Engineer: The target is a fungal glycolipid transfer protein domain-containing protein.

Target sequence: MTRANSLEHLSRTIAIMPDFFDNLRRSYVDVSIDESGINTAEFLEASEGLVSMFDLIGSAAFSVVQKDMTGNVKKIRDRQLAHPSTSMTLESLVENEVKEKNRTATQGLLWLTRGLSFTAAALRRNVDNSAEELSTSFTKAYESTLRKHHSMLVRPVFSLAMKACPYRKDFYEKLGSDQAKVQQQLQQWLGALEKIVASLNVFYEKTQYGKGL

Starting nanobody, numbered sequentially along the chain: QVQLVESGGGSVQAGGSLRLSCAASGKVSSFEFVGWFRQAPGKEREGVAALYISLGLTYYADSVKGRFTVSLDNAKNTVYLQMNSLKPEDTALYYCAASREVVNRGLTTKNIEYWGQGTQVTVSA

Co-folded model of the target and the binder:
């Protein structure tokens, strides 16, 4: 009797384990931003957390998006590790790379920012429109963010990915069992991501360092 | 270095058919994108048909949809373009193209990794 009850309590405790946001190594909320810019190491950690969200969803269709983001994170991290003293912020990393006539990490950050902007727009749309399915949210976000940067040959790849989005209910259930908590955490995380993306978009627009990349 | 060699071009009358081949020196299965572009005199090079190997997806330009078919023979390491119901407007230099990655920023004529030398297709009225 007591052992059977203990196993049942353990099963229920396991079922209410910390949610996706509790388990992040770094939330975008915790990325330091100061007068010199956005902290590079913290931003990269947080961005890996976003990539892992697609793994949690379990959608193979997003593997192209995940691979692209992971590759761009690697470009930025490789630069940071090679030049740590001049790469403390993303802005500093880019400024110093362009002086060396090198654009590898600058290009990586530009396209990572575009992928993050697309993702943020999709999630914001879905959060704000509770009856909308993720496939619609990502499709509309694509049209307003990434589509203009894509050739006719890339667009079908993203169209395929959008069709393979999980149902809204399934996505939010995979984030956690306490939906009120998940919603609050998602709102905070998304708000922070939106601020970072907006700052990076302004940076690239003002400097033109992304031109032709 | 990967090399792409096109063959099968030539002259045909409108309504005819041609089959282009693109032999690759490396394993075609190592690419995520293989495709065909064409360039008519005085025009920009344009994508015609493509195969996204790992995704199992195909692309066709609107002007060739229903008439052209892209396919892959892994054993022969060769990409094909079957062109049916040819029109004078299909007259162009046809290029095979390949890339190892399909990336967010990619698949423009500037970003394609490997190009063939091209094969001429001429369709007379």
């Amino acid at each position: 009797m007591t052992r059977a009850n203990s196993l049942e309590h353990l099963s229920r405790t396991i079922a209410i384990m910390p949610d996706f946001f509790d388990n992040l190594r770094r939330s975008y909320v915790d990325v330091s931003i100061d007068e010199s810019g956005i902290n590079t190491a913290e931003f990269l950690e947080a961005s890996e957390g976003l990539v892992s969200m697609f793994d949690l969803i379990g959608s193979a269709a997003f593997s192209v998006v995940q691979k692209d983001m992971t590759g761009n994170v690697k470009k930025i991290r490789d630069r940071q590790l090679a030049h740590p003293s001049t790469s403390m912020t993303l802005e500093s990393l880019v400024e110093n790379e362009v002086k060396e006539k090198n654009r590898t990490a600058t290009q990586g950050l530009l396209w990572l920012t575009r992928g993050l902007s697309f993702t943020a727009a999709a999630l914001r749309r879905n959060v704000d429109n509770s009856a909308e399915e993720l496939s619609t949210s990502f499709t509309k976000a694509y049209e307003s963010t990434l589509r203009k940067h894509h050739s006719m040959l890339v667009r079908p790849v993203f169209s395929l990915a959008m069709k393979a989005c999980p149902y809204r209910k399934d996505f939010y259930e995979k984030l956690g069992s306490d939906q009120a908590k998940v919603q609050q955490q998602l709102q905070q995380w998304l708000g922070a991501l939106e601020k970072i993306v907006a700052s990076l978009n302004v940076f690239y627009e003002k400097t033109q360092y992304g031109k032709g990349l | 270095q990967v090399q792409l060699v096109e063959s099968g071009g030539g002259s045909v009358q409108a309504g005819g058919s041609l089959r282009l081949s693109c032999a690759a020196s490396g394993k075609v299965s190592s690419f995520e994108f293989v495709g065909w572009f064409r360039q008519a005199p005085g025009k920009e090079r344009e994508g015609v048909a493509a195969l996204y190997i790992s995704l199992g997806l195909t692309y066709y330009a609107d002007s060739v949809k229903g008439r052209f078919t892209v396919s892959l023979d892994n054993a022969k390491n060769t990409v094909y373009l079957q062109m049916n119901s040819l029109k004078p407007e299909d007259t162009a230099l046809y290029y095979c193209a390949a890339s190892r990655e399909v990336v967010n920023r990619g698949l423009t004529t500037k970003n394609i990794e490997y190009w063939g030398q091209g094969t001429q297709v001429t369709v007379s009225a």

Analyst: All the structures and binding outcomes here are computed, not measured.

Engineer: The binder's Phe33, in CDR1, packs against the target's Leu153. What does Phe33→Ile do?

Analyst: It is predicted to be very harmful, so the starting design remains the running best. Ile33 makes no steady target contact, and the binder's Leu107 also loses Leu153. The shorter, branched side chain probably cannot fill the ring's place around that leucine.

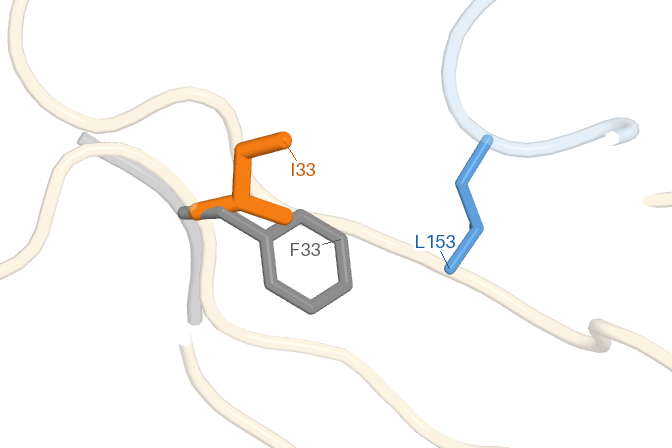
Phe33→Ile beside target Leu153, with the old side chain gray, the new one orange and target residues blue. Dashes in these pictures mark polar contacts in a single prediction; the text counts only contacts that most of the models share.

Engineer: In CDR3, Val103 only grazes the target's Asp68 and Val154. How does Val103→Thr fare?

Analyst: Predicted binding is stronger, and this mutant becomes the running best. Thr103 makes the same faint contacts. The binder's Asn104 trades a backbone hydrogen bond to target His150 for packing against it, and its Arg105 is no longer near the like-charged target Lys75. A small loop adjustment may be responsible, but residue 103's own contacts don't explain the gain.

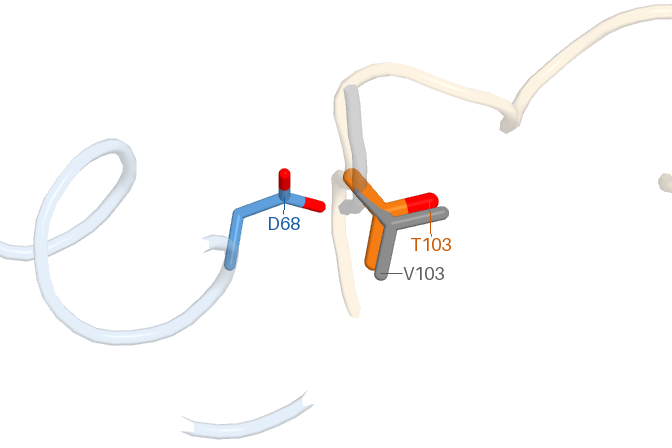
Val103→Thr near target Asp68.

Engineer: Arg105, in the same loop, rests on the target's Gln107 and Trp111. What about Arg105→Ser?

Analyst: That is predicted to be harmless, with no clear gain, so Arg105 stays. Serine hydrogen-bonds to Gln107 and still touches Trp111, which suggests that neither the positive charge nor the long side chain is essential.

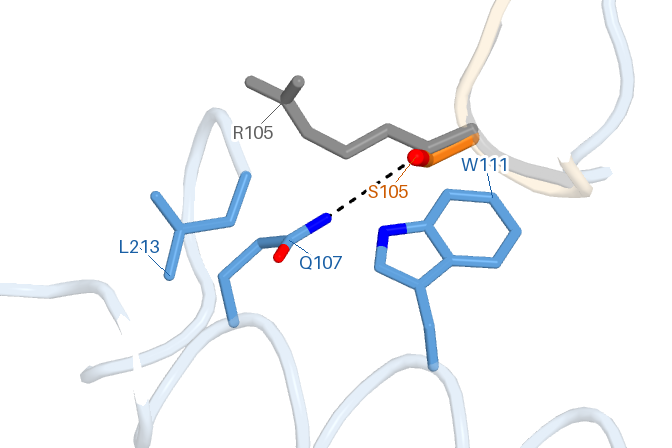
Arg105→Ser with target Gln107, Trp111 and Leu213.

Engineer: Asn104 hydrogen-bonds to the target's Asp68 and His150, packing against both as well as Trp111 and Phe158. What happens with Asn104→Ser?

Analyst: The mutation is predicted to be helpful, and it joins Thr103 in the running best. Ser104 keeps the backbone bond to Asp68, the bond to His150 and the packing on Trp111 and His150. It gives up the side-chain bond to Asp68 and the packing on Asp68 and Phe158. A smaller polar residue may simply fit this confined spot more easily.

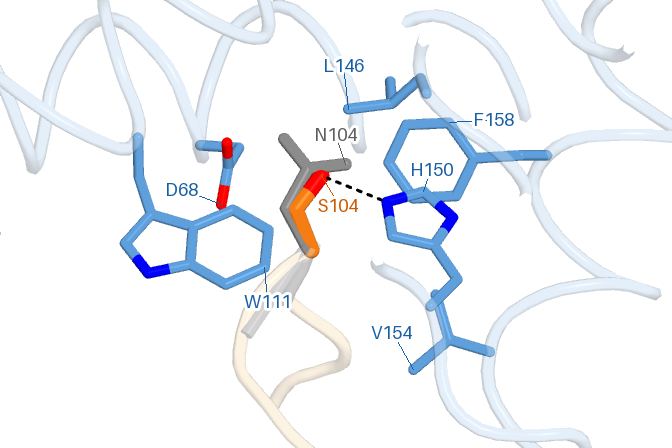
Asn104→Ser among target Asp68, Trp111, His150 and Phe158.

Engineer: The binder's Leu107, in CDR3, lies against target Leu153 and Val154, and its backbone hydrogen-bonds to Ser151. How about Leu107→Arg?

Analyst: Predicted binding is much weaker, so the leucine is kept. The nanobody shifts, and Arg107 bonds to the backbone of target Gly212 instead of its former partners. The binder's Leu57 and Val102 both lose target Val157. A long, charged side chain seems poorly suited to this hydrophobic patch.

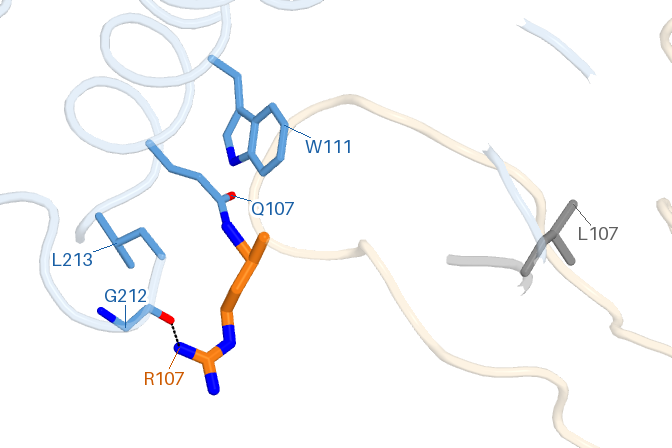
Leu107→Arg near target Gly212 and Leu213, with the earlier binder superimposed on the mutant's pose.

Engineer: Ser104 bonds to the target's Asp68 and His150 and sits against Trp111. What comes of Ser104→Tyr?

Analyst: It is predicted to be very harmful, and Ser104 stays. Tyrosine loses those contacts and merely brushes target Val64 and Val154, while the binder's Val102, Arg105 and Leu107 each lose a packing partner. The ring is probably too large for the site, consistent with serine outperforming asparagine.

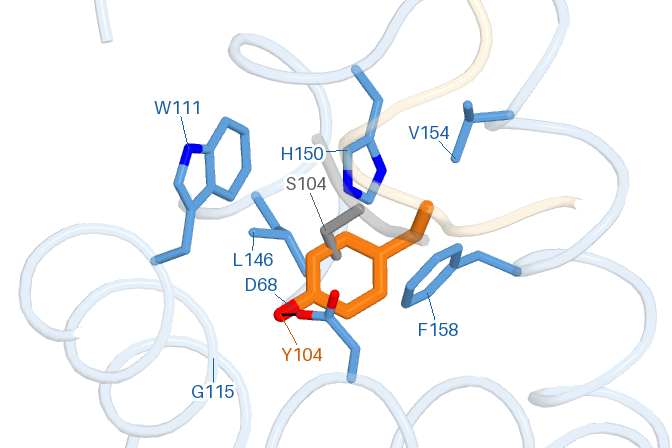
Ser104→Tyr with target Asp68, Trp111, His150 and Val154.

Engineer: Back at Arg105, which packs on the target's Gln107 and Trp111, what does Arg105→Tyr give?

Analyst: Weaker predicted binding, leaving the running best as it is. Tyr105 keeps both contacts and even adds a hydrogen bond to target Lys75, so the contacts don't account for the loss. A rigid ring may be harder to accommodate than flexible arginine or small serine.

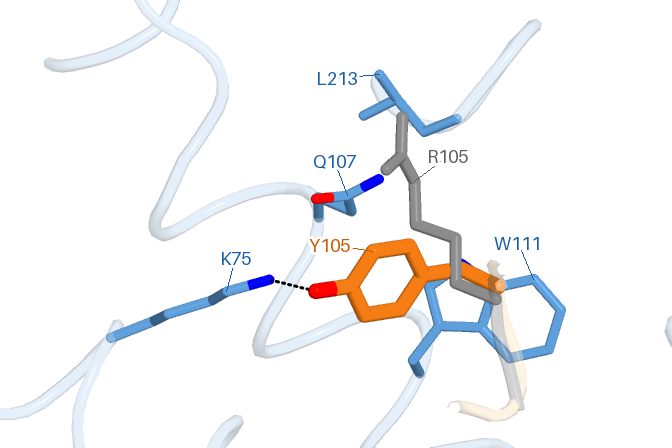
Arg105→Tyr with target Lys75, Gln107 and Trp111.

Engineer: Thr103 is only in light contact with target Asp68 and Val154. What is the result of Thr103→Tyr?

Analyst: Predicted binding is far weaker, and threonine is retained. Tyr103 packs against target Val64, Val65, His150, Val154 and Phe158, with backbone bonds to Asp68 and His150. But the pose shifts, and the binder's Tyr52, Leu55 and Leu57 lose Leu153, Val157 and Pro156, respectively. Making room for the ring apparently costs CDR2 its fit.

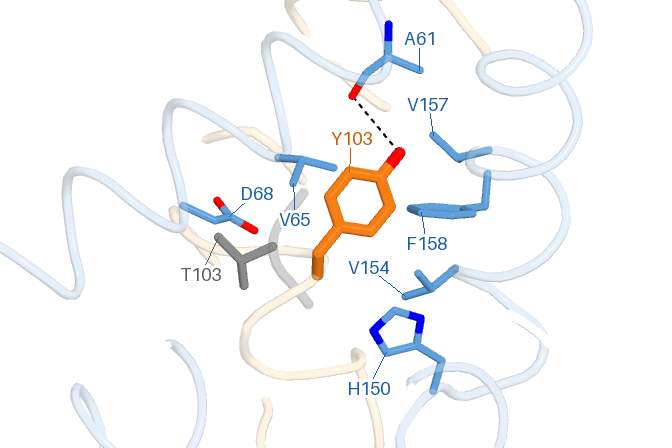
Thr103→Tyr among target Val65, Asp68, His150, Val154 and Phe158.

Engineer: Val102, also in CDR3, packs against target Val157. How does Val102→Thr turn out?

Analyst: It is predicted to be harmful, so valine remains. Thr102 still touches Val157, but the binder's Leu57 no longer does. Threonine preserves the shape while replacing a methyl with a hydroxyl, which likely fits poorly against a nonpolar partner. The same swap can thus go opposite ways at adjacent positions.

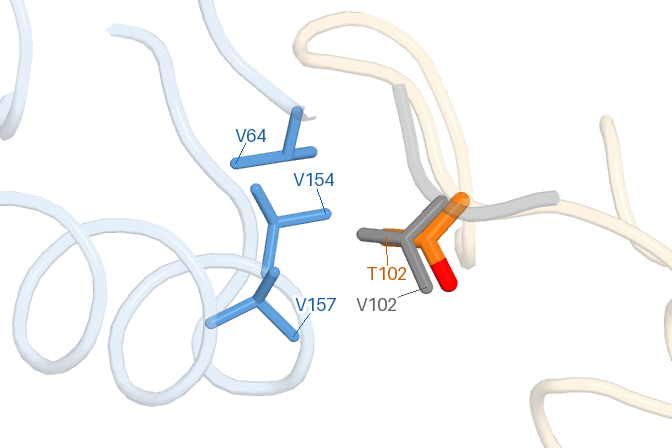
Val102→Thr with target Val64, Val154 and Val157.

Engineer: And Leu107→Tyr, where the binder's leucine touches target Leu153 and Val154 and bonds through its backbone to Ser151?

Analyst: This mutant has much weaker predicted binding and is set aside. Tyr107 still packs on both hydrophobic residues, but the Ser151 bond disappears. The binder's Tyr52 also loses Leu153, and its Val102 loses Val157. The bulkier ring probably crowds its neighbours, so shape seems to matter alongside hydrophobicity.

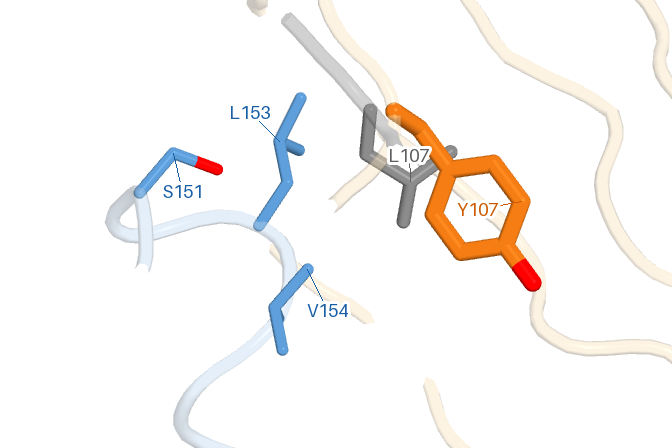
Leu107→Tyr with target Ser151, Leu153 and Val154.

Engineer: In CDR2, Tyr52 packs against target Leu153 and Val157 and hydrogen-bonds to the Leu153 backbone. What does Tyr52→Lys do?

Analyst: It is predicted to be very harmful, and Tyr52 stays. No reliable binding arrangement emerges, so the new contacts are unknown. Plausibly, a flexible, charged chain cannot replace a ring that both covers a nonpolar surface and positions a hydrogen bond.

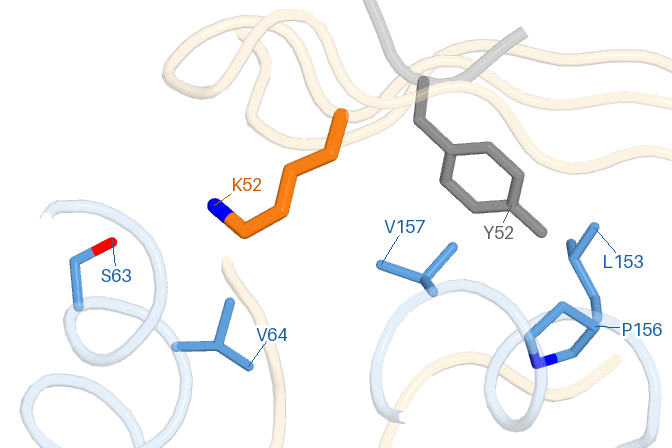
Tyr52→Lys with target Leu153, Pro156 and Val157.

Engineer: Nearby in CDR2, Leu55 touches the target's Val157 and Leu160. What about Leu55→Met?

Analyst: Predicted binding is essentially unchanged, so the running best keeps leucine. Met55 holds on to Val157 but not Leu160. Another hydrophobic residue of similar size appears adequate here.

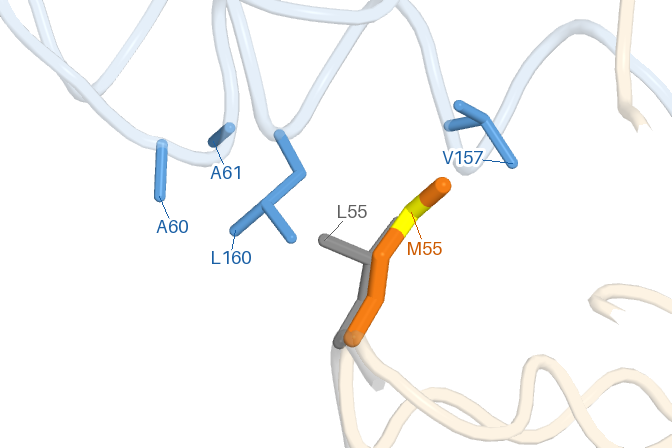
Leu55→Met with target Val157 and Leu160.

Engineer: Returning to Tyr52, with its packing on target Leu153 and Val157 and its bond to that leucine's backbone, how does Tyr52→Leu fare?

Analyst: Predicted binding is much weaker, and tyrosine is kept. Again the complex is too uncertain to read contacts from. Hydrophobicity alone seems insufficient, though neither leucine nor lysine tells us whether the ring or its hydroxyl matters more.

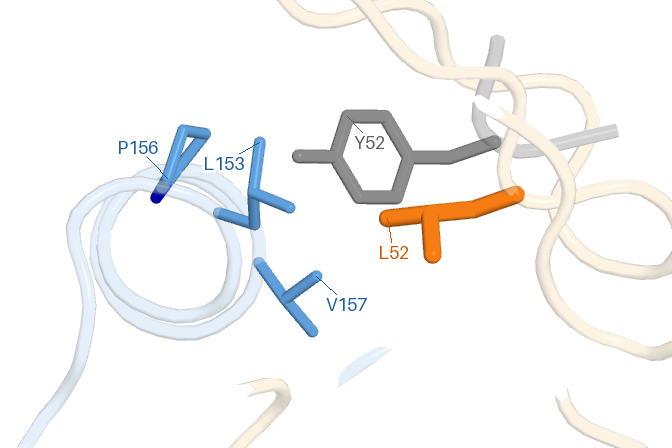
Tyr52→Leu with target Leu153, Pro156 and Val157.

Engineer: What happens with Arg105→Leu, at the spot against target Gln107 and Trp111?

Analyst: The mutation is predicted to be harmful and is not carried forward. Leu105 keeps both packing partners, but the binder's Leu107 loses its backbone bond to target Ser151. Given the serine and tyrosine results, this position may prefer small or flexible polar residues to bulky hydrophobic ones.

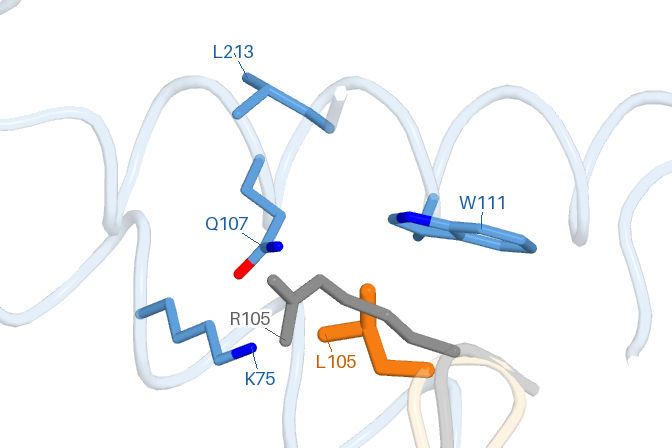
Arg105→Leu with target Lys75, Gln107 and Trp111.

Engineer: Leu57, in CDR2, lies across target Pro156, Val157 and Leu160. What is the effect of Leu57→Gln?

Analyst: It is predicted to be harmless but no better, so Leu57 stays. Gln57 retains only Leu160, while the binder's Glu32 gains a salt bridge to target Lys67. That may offset the lost packing, or the packing may contribute little.

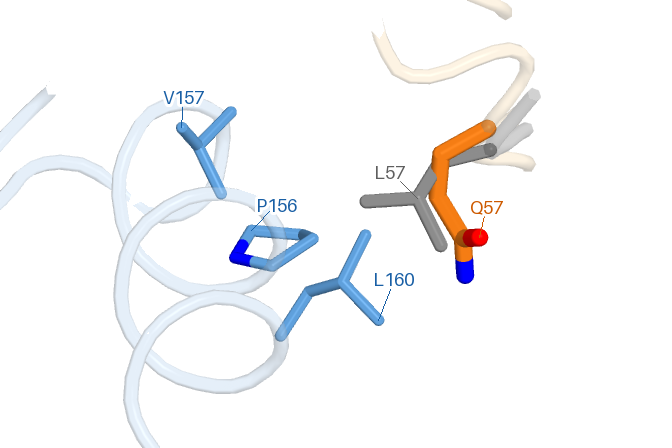
Leu57→Gln with target Pro156, Val157 and Leu160.

Engineer: The binder's Leu107 has its backbone bond to target Ser151 and its packing on Leu153 and Val154. What does Leu107→Gln give?

Analyst: Predicted binding is weaker, though less drastically than with arginine or tyrosine, and leucine remains. Gln107 keeps Leu153 but loses Val154 and the Ser151 bond, and the binder's Tyr52 stops packing on Leu153. Glutamine is near leucine's size, which may limit the disruption, but its polar amide is a poor match for this surface.

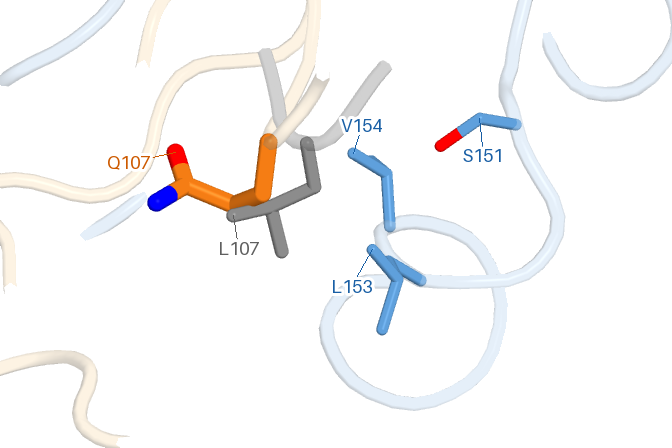
Leu107→Gln with target Ser151, Leu153 and Val154.

Engineer: Which design is best overall?

Analyst: The one carrying Val103→Thr and Asn104→Ser. Its predicted binding is much stronger than the starting design's, and its interface is modelled with confidence.

Final sequence: QVQLVESGGGSVQAGGSLRLSCAASGKVSSFEFVGWFRQAPGKEREGVAALYISLGLTYYADSVKGRFTVSLDNAKNTVYLQMNSLKPEDTALYYCAASREVTSRGLTTKNIEYWGQGTQVTVSA

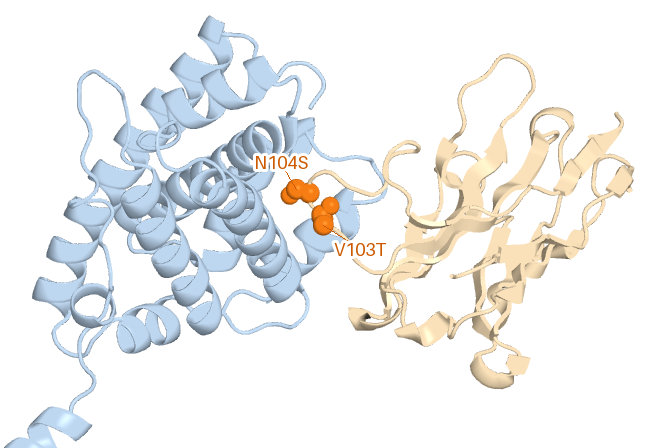
The whole final complex, with the target pale blue, the binder pale orange and the side chains that differ from the start as orange spheres.

Engineer: So what does this target want from a binder?

Analyst: The predictions favor a close hydrophobic fit around the target's Leu153, Val154 and Val157. On the binder, that means keeping aromatic Phe33, Tyr52 with its bond to the Leu153 backbone, nonpolar Val102, and Leu107 with its backbone bond to Ser151. The binder's Phe37 and Tyr59 also touch Leu153, but their importance is untested.

Toward the target's Asp68, Trp111 and His150, the predictions favor small hydroxyl-bearing residues, namely Thr103 and Ser104. Binder position 105 accepts arginine or serine, while 55 tolerates methionine and 57 glutamine.

They argue against tyrosine at binder positions 103, 104, 105 and 107, leucine at 105, polar or charged replacements at 102 and 107, and removing the rings at 33 and 52. Extra contacts at one position are not favored when they come with the rest of the interface slipping out of place.